Reading substitutions in a minibinder against a GCN5-related N-acetyltransferase

The target, a GCN5-related N-acetyltransferase from Pseudodesulfovibrio: MRKHDIRTATRTDIEAISRLYENLLHEWNVPPGDDAARGYLHLLERQLEQGAVFIAERDGTLAGAMSYIDAALTQLVPEGRAHLTSAVVVPAHRRRGIASALLHAIASNCRRLGIRRITTDCARDNTAALGLLMRQGFREYDETSRLNQTPADIFLEIDTEMLTAGGQDGRKDQN

The starting binder, 78 residues long: MRRRRKVRIYAFKKKSDGTYEFFEEEGEVFEEDVEDYILDFMRRNGIDSSDPESIFAFFDDGKVVVVSNEKMFNIFDD

Modelled complex:
Amino acid sequence: MRKHDIRTATRTDIEAISRLYENLLHEWNVPPGDDAARGYLHLLERQLEQGAVFIAERDGTLAGAMSYIDAALTQLVPEGRAHLTSAVVVPAHRRRGIASALLHAIASNCRRLGIRRITTDCARDNTAALGLLMRQGFREYDETSRLNQTPADIFLEIDTEMLTAGGQDGRKDQN
Amino acid sequence: MRRRRKVRIYAFKKKSDGTYEFFEEEGEVFEEDVEDYILDFMRRNGIDSSDPESIFAFFDDGKVVVVSNEKMFNIFDD
Repeated sequence: MRKHDIRTATRTDIEAISRLYENLLHEWNVPPGDDAARGYLHLLERQLEQGAVFIAERDGTLAGAMSYIDAALTQLVPEGRAHLTSAVVVPAHRRRGIASALLHAIASNCRRLGIRRITTDCARDNTAALGLLMRQGFREYDETSRLNQTPADIFLEIDTEMLTAGGQDGRKDQN
Repeated sequence: MRRRRKVRIYAFKKKSDGTYEFFEEEGEVFEEDVEDYILDFMRRNGIDSSDPESIFAFFDDGKVVVVSNEKMFNIFDD
């Protein structure tokens, strides 16, 4: 069984990640073109500069990506918090633990940086993402930002330690 | 003192006929007004983050202001 390599993305990865995002938009029947991709590419460039993008590879081929923003990137995320912004796994590589592995890598990096809380949001009807996040130990919280106060979204949080202390289920054996 | 921020917005939404509307706007506002400016942009263009077919991003020159992209985050399954 081949393992996926998880690493921080750099600017040399921008074309592969951009292609992943564009293929995702095609999957949703969003027309291809610069207009559809422009916002994602602008965000991606800022995140790459800050080391906030993680990718999974197999045999040199991109299998997935996950990214976040924090107080270094925006005044709207408090110090000590990271907010997940994009998580994509190539369809052929889904159901192989890649999203969980990316999340774990981000959490390890966040712990190193002193970021103790990870948040995200998703649509309430996105049962696949919600199931994954809940299984990782995320719990719903009341978001107070005026920009994110929508009834269709669920806002989720987890202590960074829960993702780094005892593997992926957040449990530890004690002596 | 008061600091002005350059805010650049990219957004799109899927209309009921299956076509897309694209929005791009650039503004310059005082830092304390950035959130209100973004909310006003959304209201002016009928953009609602509760609509699963809408995706938008907000940028400040040199810093990200807000990103809402539930569709991008939602395409994975472990």

The site has several parts. The binder's sheet lies against the target's Asn29–Pro31 loop and the helix running from Asp35 to Arg46, and its fourth strand pairs with target Leu73. The binder's helix meets target Arg146 and Leu147, while its tail reaches hydrophobic target residues such as Leu24, Leu84 and Ala87. All structures and binding effects here are computed, with no experiments behind them. Substitutions are always in the binder, and each candidate is compared with the template, meaning the best design so far.

With p.Val65Gln and p.Phe76Met, computed binding goes down. Binder Val65 only brushes target Thr74 and Leu76, and binder Phe76 only grazes a patch including target Ala99 and Leu132. The variant has no reliable pose, and those faint contacts do not explain the loss.

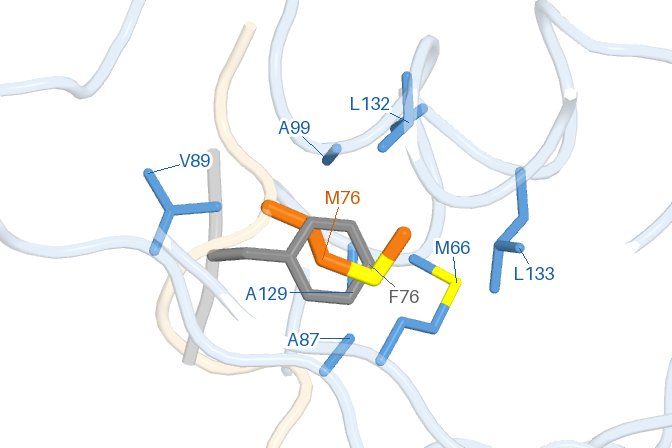
The p.Phe76Met site near target Ala87, Ala99 and Leu132, with the old side chain gray, the new one orange and target residues blue. The close-ups each come from a single predicted structure, whose polar contacts are dashed; the text counts only contacts that most of the models share.

Pairing p.Tyr10Ala with p.Leu39Met sends computed binding down sharply. Binder Tyr10 rests on target Arg38 and Gly39, and binder Leu39 on target Arg146 and Leu147. Alanine removes most of a side chain and methionine is more flexible than leucine, so both patches may loosen, though no dependable pose shows it.

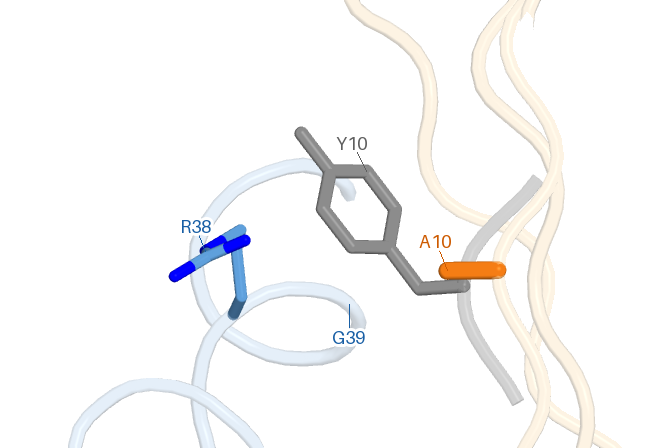
The p.Tyr10Ala site by target Arg38 and Gly39, with the variant overlaid on the earlier pose.

For p.Tyr10Asn plus p.Phe76Asn, computed binding goes far down. Both aromatic rings give way to short polar amides, which plausibly offer less to the stem of target Arg38 and the surface around target Leu132. The new placement is again uncertain.

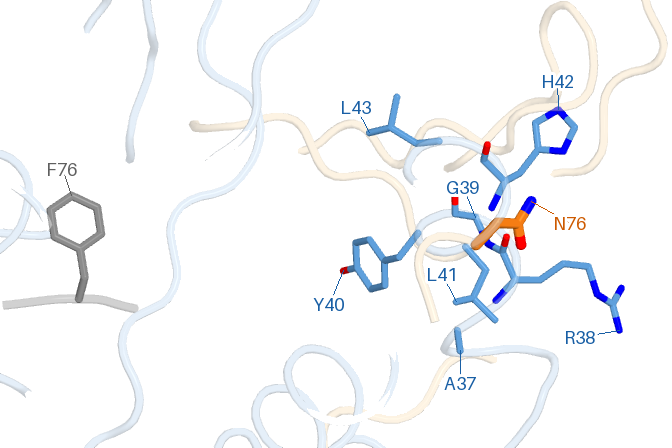
The p.Phe76Asn variant overlaid on the earlier pose, with target Ala37 through Leu43 drawn.

The next candidate carries p.Arg5Leu and p.Tyr10Leu, and computed binding goes up sharply. Binder position 5 skims target Gln75 before and after, and Leu10 touches target Arg38 and Gly39 more lightly than tyrosine does. Elsewhere, binder Ser49 gains a backbone hydrogen bond with target Gln149, and binder Pro52 meets target Asn148. The substituted residues' own contacts do not explain the gain, which may reflect how the whole binder settles. This becomes the template.

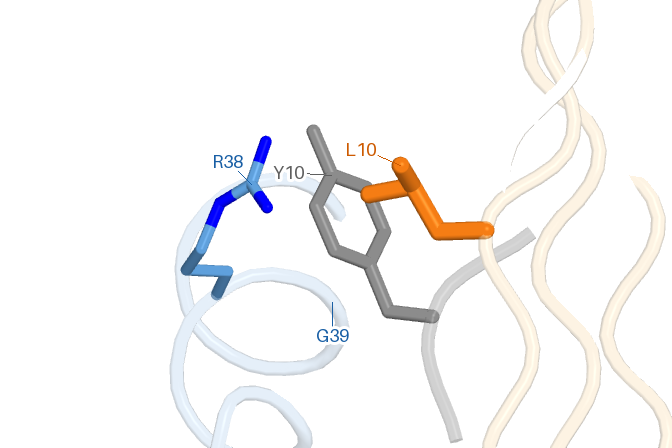
The p.Tyr10Leu site beside target Arg38 and Gly39.

Computed binding goes down steeply with p.Glu24Asp and p.Leu39Ile. Binder Glu24 forms a salt bridge with target Arg38, which the shorter aspartate may struggle to reach. Isoleucine branches nearer the backbone than leucine and may fit target Arg146 and Leu147 differently. Without a trustworthy pose, neither explanation can be checked.

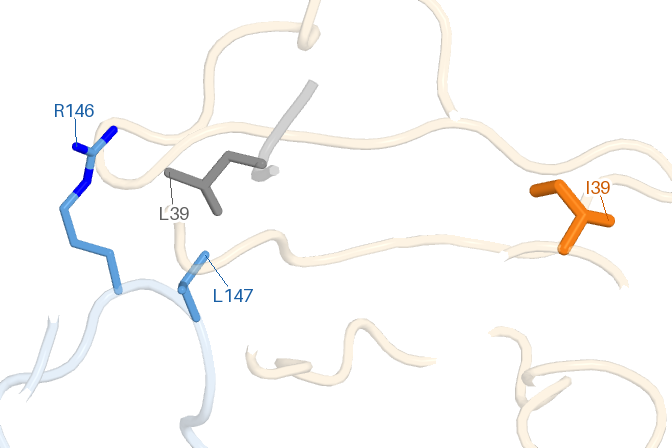
The p.Leu39Ile site by target Arg146 and Leu147, with the variant overlaid on the earlier pose.

Combining p.Glu53Ala and p.Glu70Ser makes computed binding go up. Binder position 53 has no consistent target contact either way. Binder Glu70 hardly reaches target Tyr40, whereas Ser70 sits against target Asn29. Binder Phe12 and Phe22 also gain target Pro31, although binder Glu35 loses its salt bridge to target Arg146. Shedding charge may help the binder approach the Asn29 loop. Both substitutions enter the template.

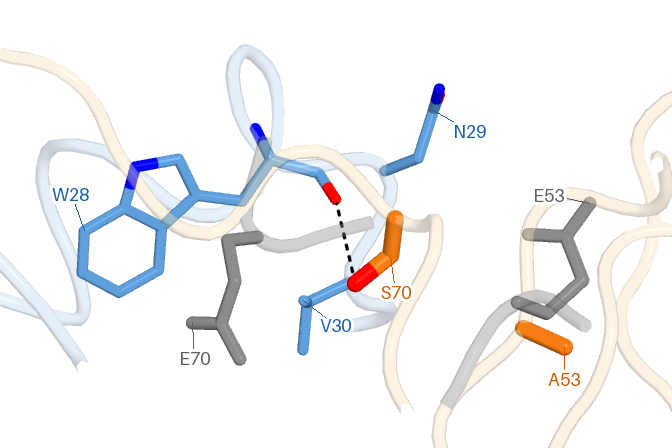
The p.Glu70Ser and p.Glu53Ala substitutions with target Trp28, Asn29 and Val30, the old binder overlaid on the new pose.

With p.Leu5Ile and p.Phe12Ala, computed binding goes down a long way. Binder position 5 loses only a marginal touch on target Gln75. Binder Phe12, however, spans target Val30, Pro31 and Ala36, and alanine keeps just Pro31. Hydrogen bonds from binder Lys14 and Tyr20 to target Asn29 disappear too. The missing ring is the likelier cause.

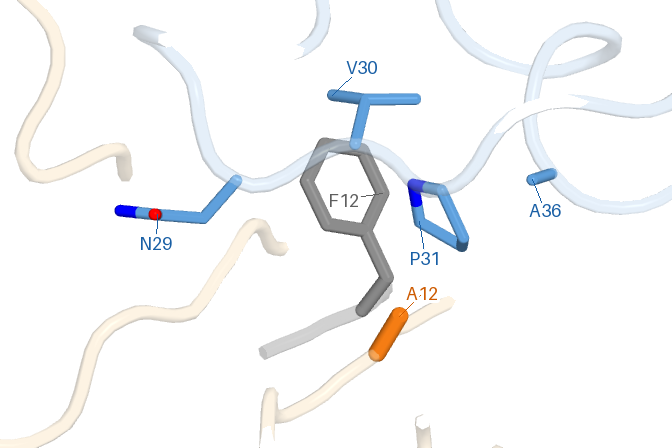
The p.Phe12Ala site among target Asn29, Val30, Pro31 and Ala36.

Under p.Leu10Gln and p.Met72Phe, computed binding goes down. Binder Gln10 stays against target Arg38 and adds a hydrogen bond to target His42. Binder Phe72 keeps target Val30 and Tyr40 but trades Trp28 for Leu25. The contacts offer no clear reason, and a new hydrogen bond evidently does not guarantee a better prediction.

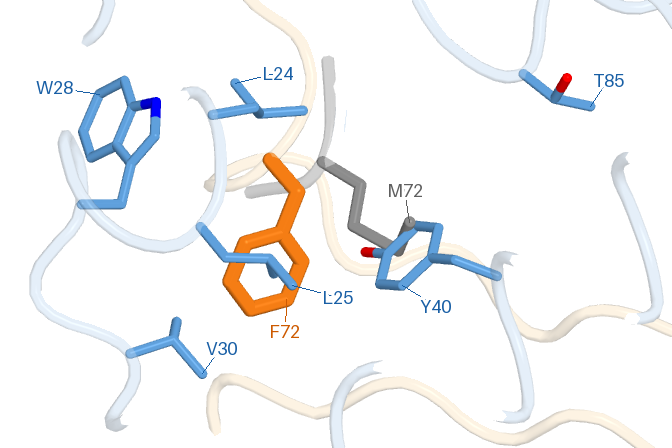
The p.Met72Phe site among target Leu25, Trp28, Val30 and Tyr40.

When p.Met72Phe comes with p.Phe73Glu, computed binding also goes down. Here binder Phe72 retains only target Trp28. Binder Phe73 lies on target Leu84, Ser86 and Ala87, but glutamate leaves that pocket and merely grazes target Trp28 and Asn126. Burying a carboxylate is costly, which could explain its departure.

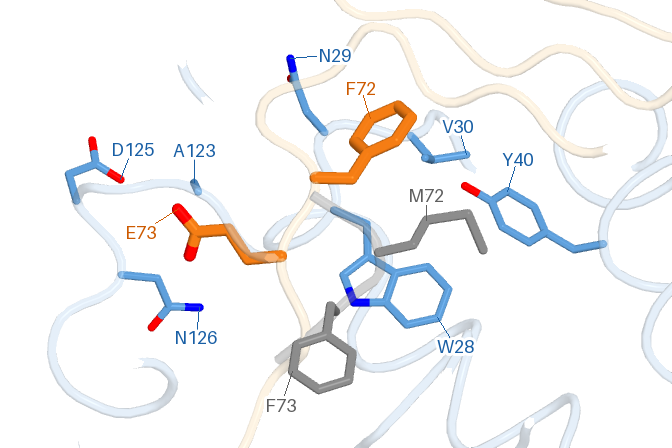
The p.Phe73Glu and p.Met72Phe sites with target Trp28, Val30, Tyr40 and Asn126.

A candidate with p.Phe12Tyr and p.Lys63Glu sees computed binding go down sharply. Binder Tyr12 gives up target Pro31 and hydrogen-bonds to target Tyr40. Binder Lys63 donates a hydrogen bond to the backbone of target Ala71 and lies along Leu73, while glutamate loses both and bonds to target Thr74 and Gln75. The binder's hydrogen bonds to target Asn29 also go, and binder Glu24 ends up near the like-charged target Asp35. The new polar contacts apparently fail to repay these costs.

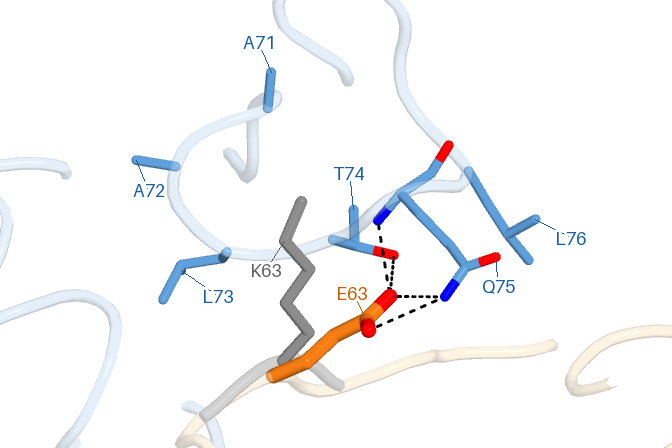
The p.Lys63Glu site along target Ala71 through Leu76.

With p.Tyr20Trp and p.Ser70Ile, computed binding goes up. Binder Trp20 preserves tyrosine's hydrogen bond to the backbone of target Asn29 and its packing on Asn29 and Pro31, while also covering target Val30. Binder Ile70 swaps target Asn29 for Trp28, which binder Pro52 now contacts too. Binder Phe12 and Phe22 lose target Pro31, but more nonpolar cover over Trp28 and Val30 plausibly outweighs that. The template takes both substitutions.

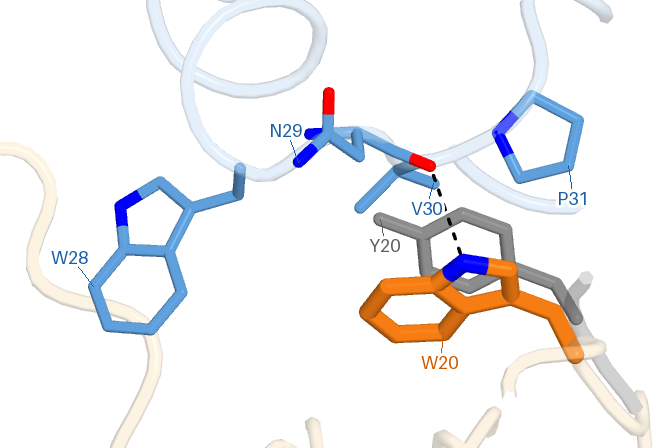
The p.Tyr20Trp site against target Trp28, Asn29, Val30 and Pro31.

Introducing p.Phe56Leu and p.Ile75Leu makes computed binding go down. Binder Leu56 still meets target Gly39 and Tyr40 but no longer reaches Leu43. Binder Leu75 keeps target Ala87 and shifts from Ala99 to Ala129 and Leu132, while binder Asn74 loses its hydrogen bond to the backbone of target Val89. Both replacements are hydrophobic, so shape is probably the issue.

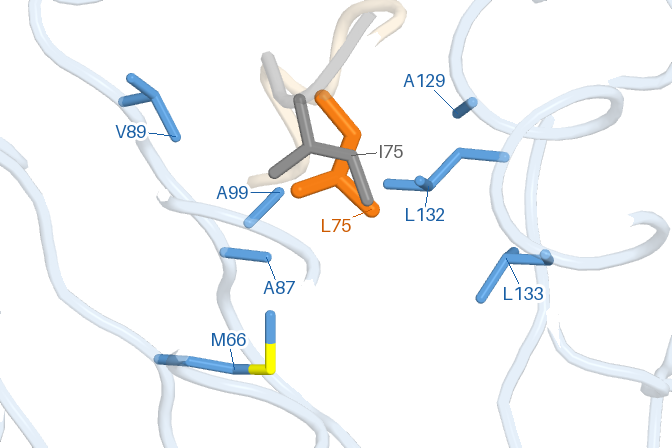
The p.Ile75Leu site among target Ala87, Ala99, Ala129 and Leu132.

For p.Glu35Ser with p.Asn74Glu, computed binding is about unchanged. Binder Ser35 loses hydrogen bonds to target Ser145 and Arg146 but stays on Leu147. Binder Glu74 sits near the like-charged target Glu27, yet pairs through its backbone with target Ala87 and Val89. That pairing may be why the change is tolerated. The template stays as it is.

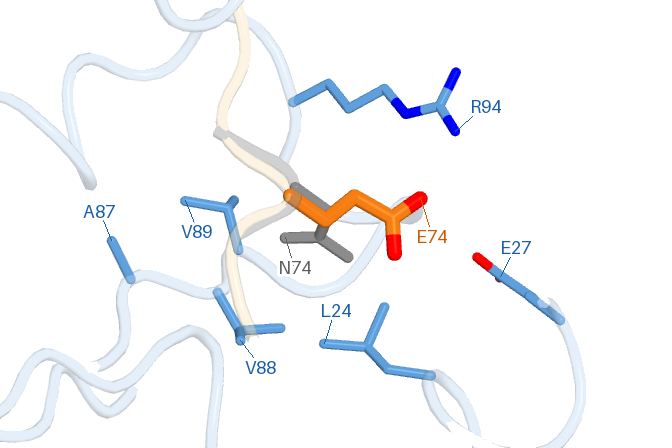
The p.Asn74Glu site with target Leu24, Glu27, Ala87 and Val89.

Computed binding goes down with p.Leu5Ala and p.Asn74Ile. Binder position 5 again loses only its faint touch on target Gln75. Binder Ile74 gives up packing on target Leu24 and Val88 along with the hydrogen bonds to Ala87 and Val89, and binder Phe73 loses target Leu84. Isoleucine seems to unseat the tail where glutamate does not.

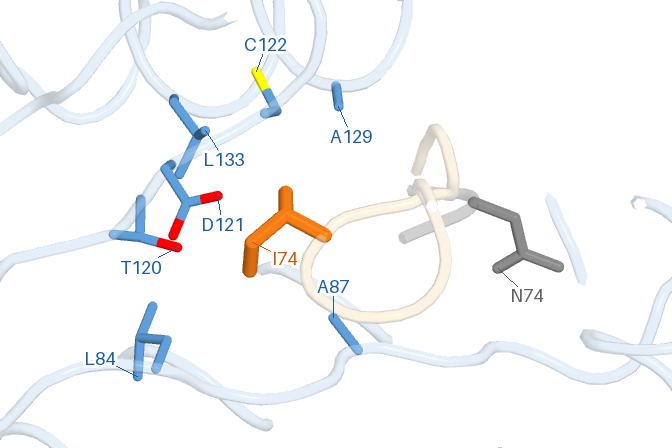
The p.Asn74Ile site with target Leu84, Ala87 and Thr120, the old binder overlaid on the new pose.

Together, p.Phe58Ser and p.Gly62Trp send computed binding far down. Binder Phe58 covers target Gly39 and His42, while binder Gly62 just brushes target Arg46 and Leu73. Serine may leave a gap, and tryptophan may crowd a spot suited to glycine, but the variant has no credible pose to confirm either.

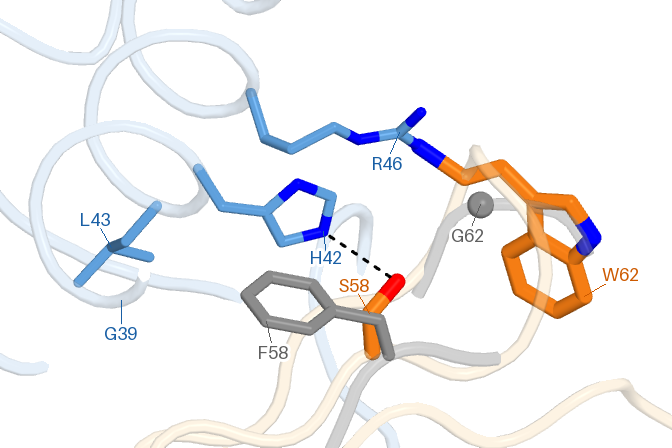
The p.Gly62Trp and p.Phe58Ser sites with target Gly39, His42, Leu43 and Arg46.

With p.Leu39Pro and p.Asp78Asn, computed binding goes down. Binder Pro39 keeps target Arg146 but loses Leu147, as do binder Glu35 and Ile38, consistent with proline distorting the helix. Binder Asn78 loses aspartate's hydrogen bond to the backbone of target Gly97, so either change could contribute.

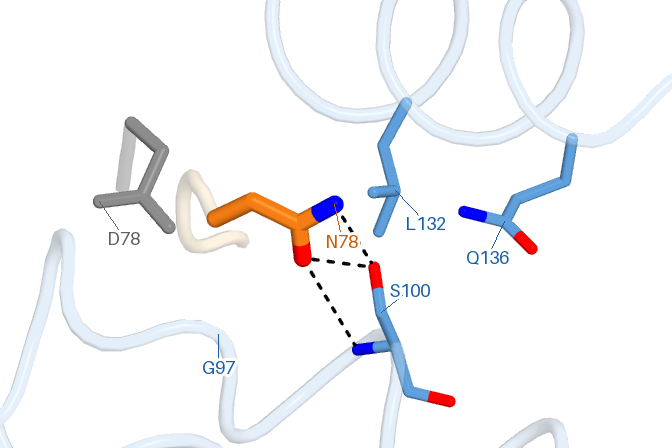
The p.Asp78Asn site near target Gly97, Ser100 and Leu132, the old binder overlaid on the new pose.

The best design overall carries p.Arg5Leu, p.Tyr10Leu, p.Tyr20Trp, p.Glu53Ala and p.Glu70Ile. Its computed binding is far above the start, and its interface is confidently predicted.

Its sequence: MRRRLKVRILAFKKKSDGTWEFFEEEGEVFEEDVEDYILDFMRRNGIDSSDPASIFAFFDDGKVVVVSNIKMFNIFDD

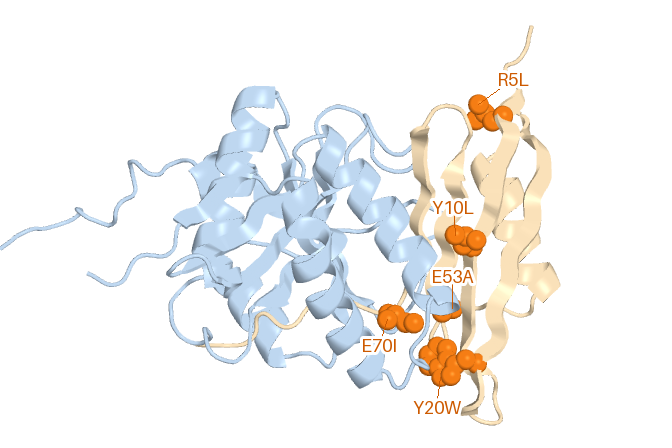
The final complex, target pale blue and binder pale orange, with side chains that differ from the start as orange spheres.

Because the substitutions come in pairs, single-position preferences remain inferences. The predictions favor nonpolar cover on target Trp28 through Pro31, supplied by binder Phe12, Trp20 and Ile70. Along the target helix they favor binder Leu10 and the Glu24 salt bridge at Arg38, with binder Phe56 and Phe58 over Gly39. Binder Lys63 suits the backbone of target Ala71, and an intact helix bearing binder Leu39 suits target Arg146 and Leu147.

In the tail, the predictions favor hydrophobic Met72, Phe73 and Ile75, a residue at 74 that preserves backbone pairing with target Ala87 (asparagine or glutamate here), and Asp78 against target Gly97. They disfavor shrinking the aromatics at binder positions 12, 56 and 58, putting charge at 73 or proline at 39, and trading established packing for new hydrogen bonds.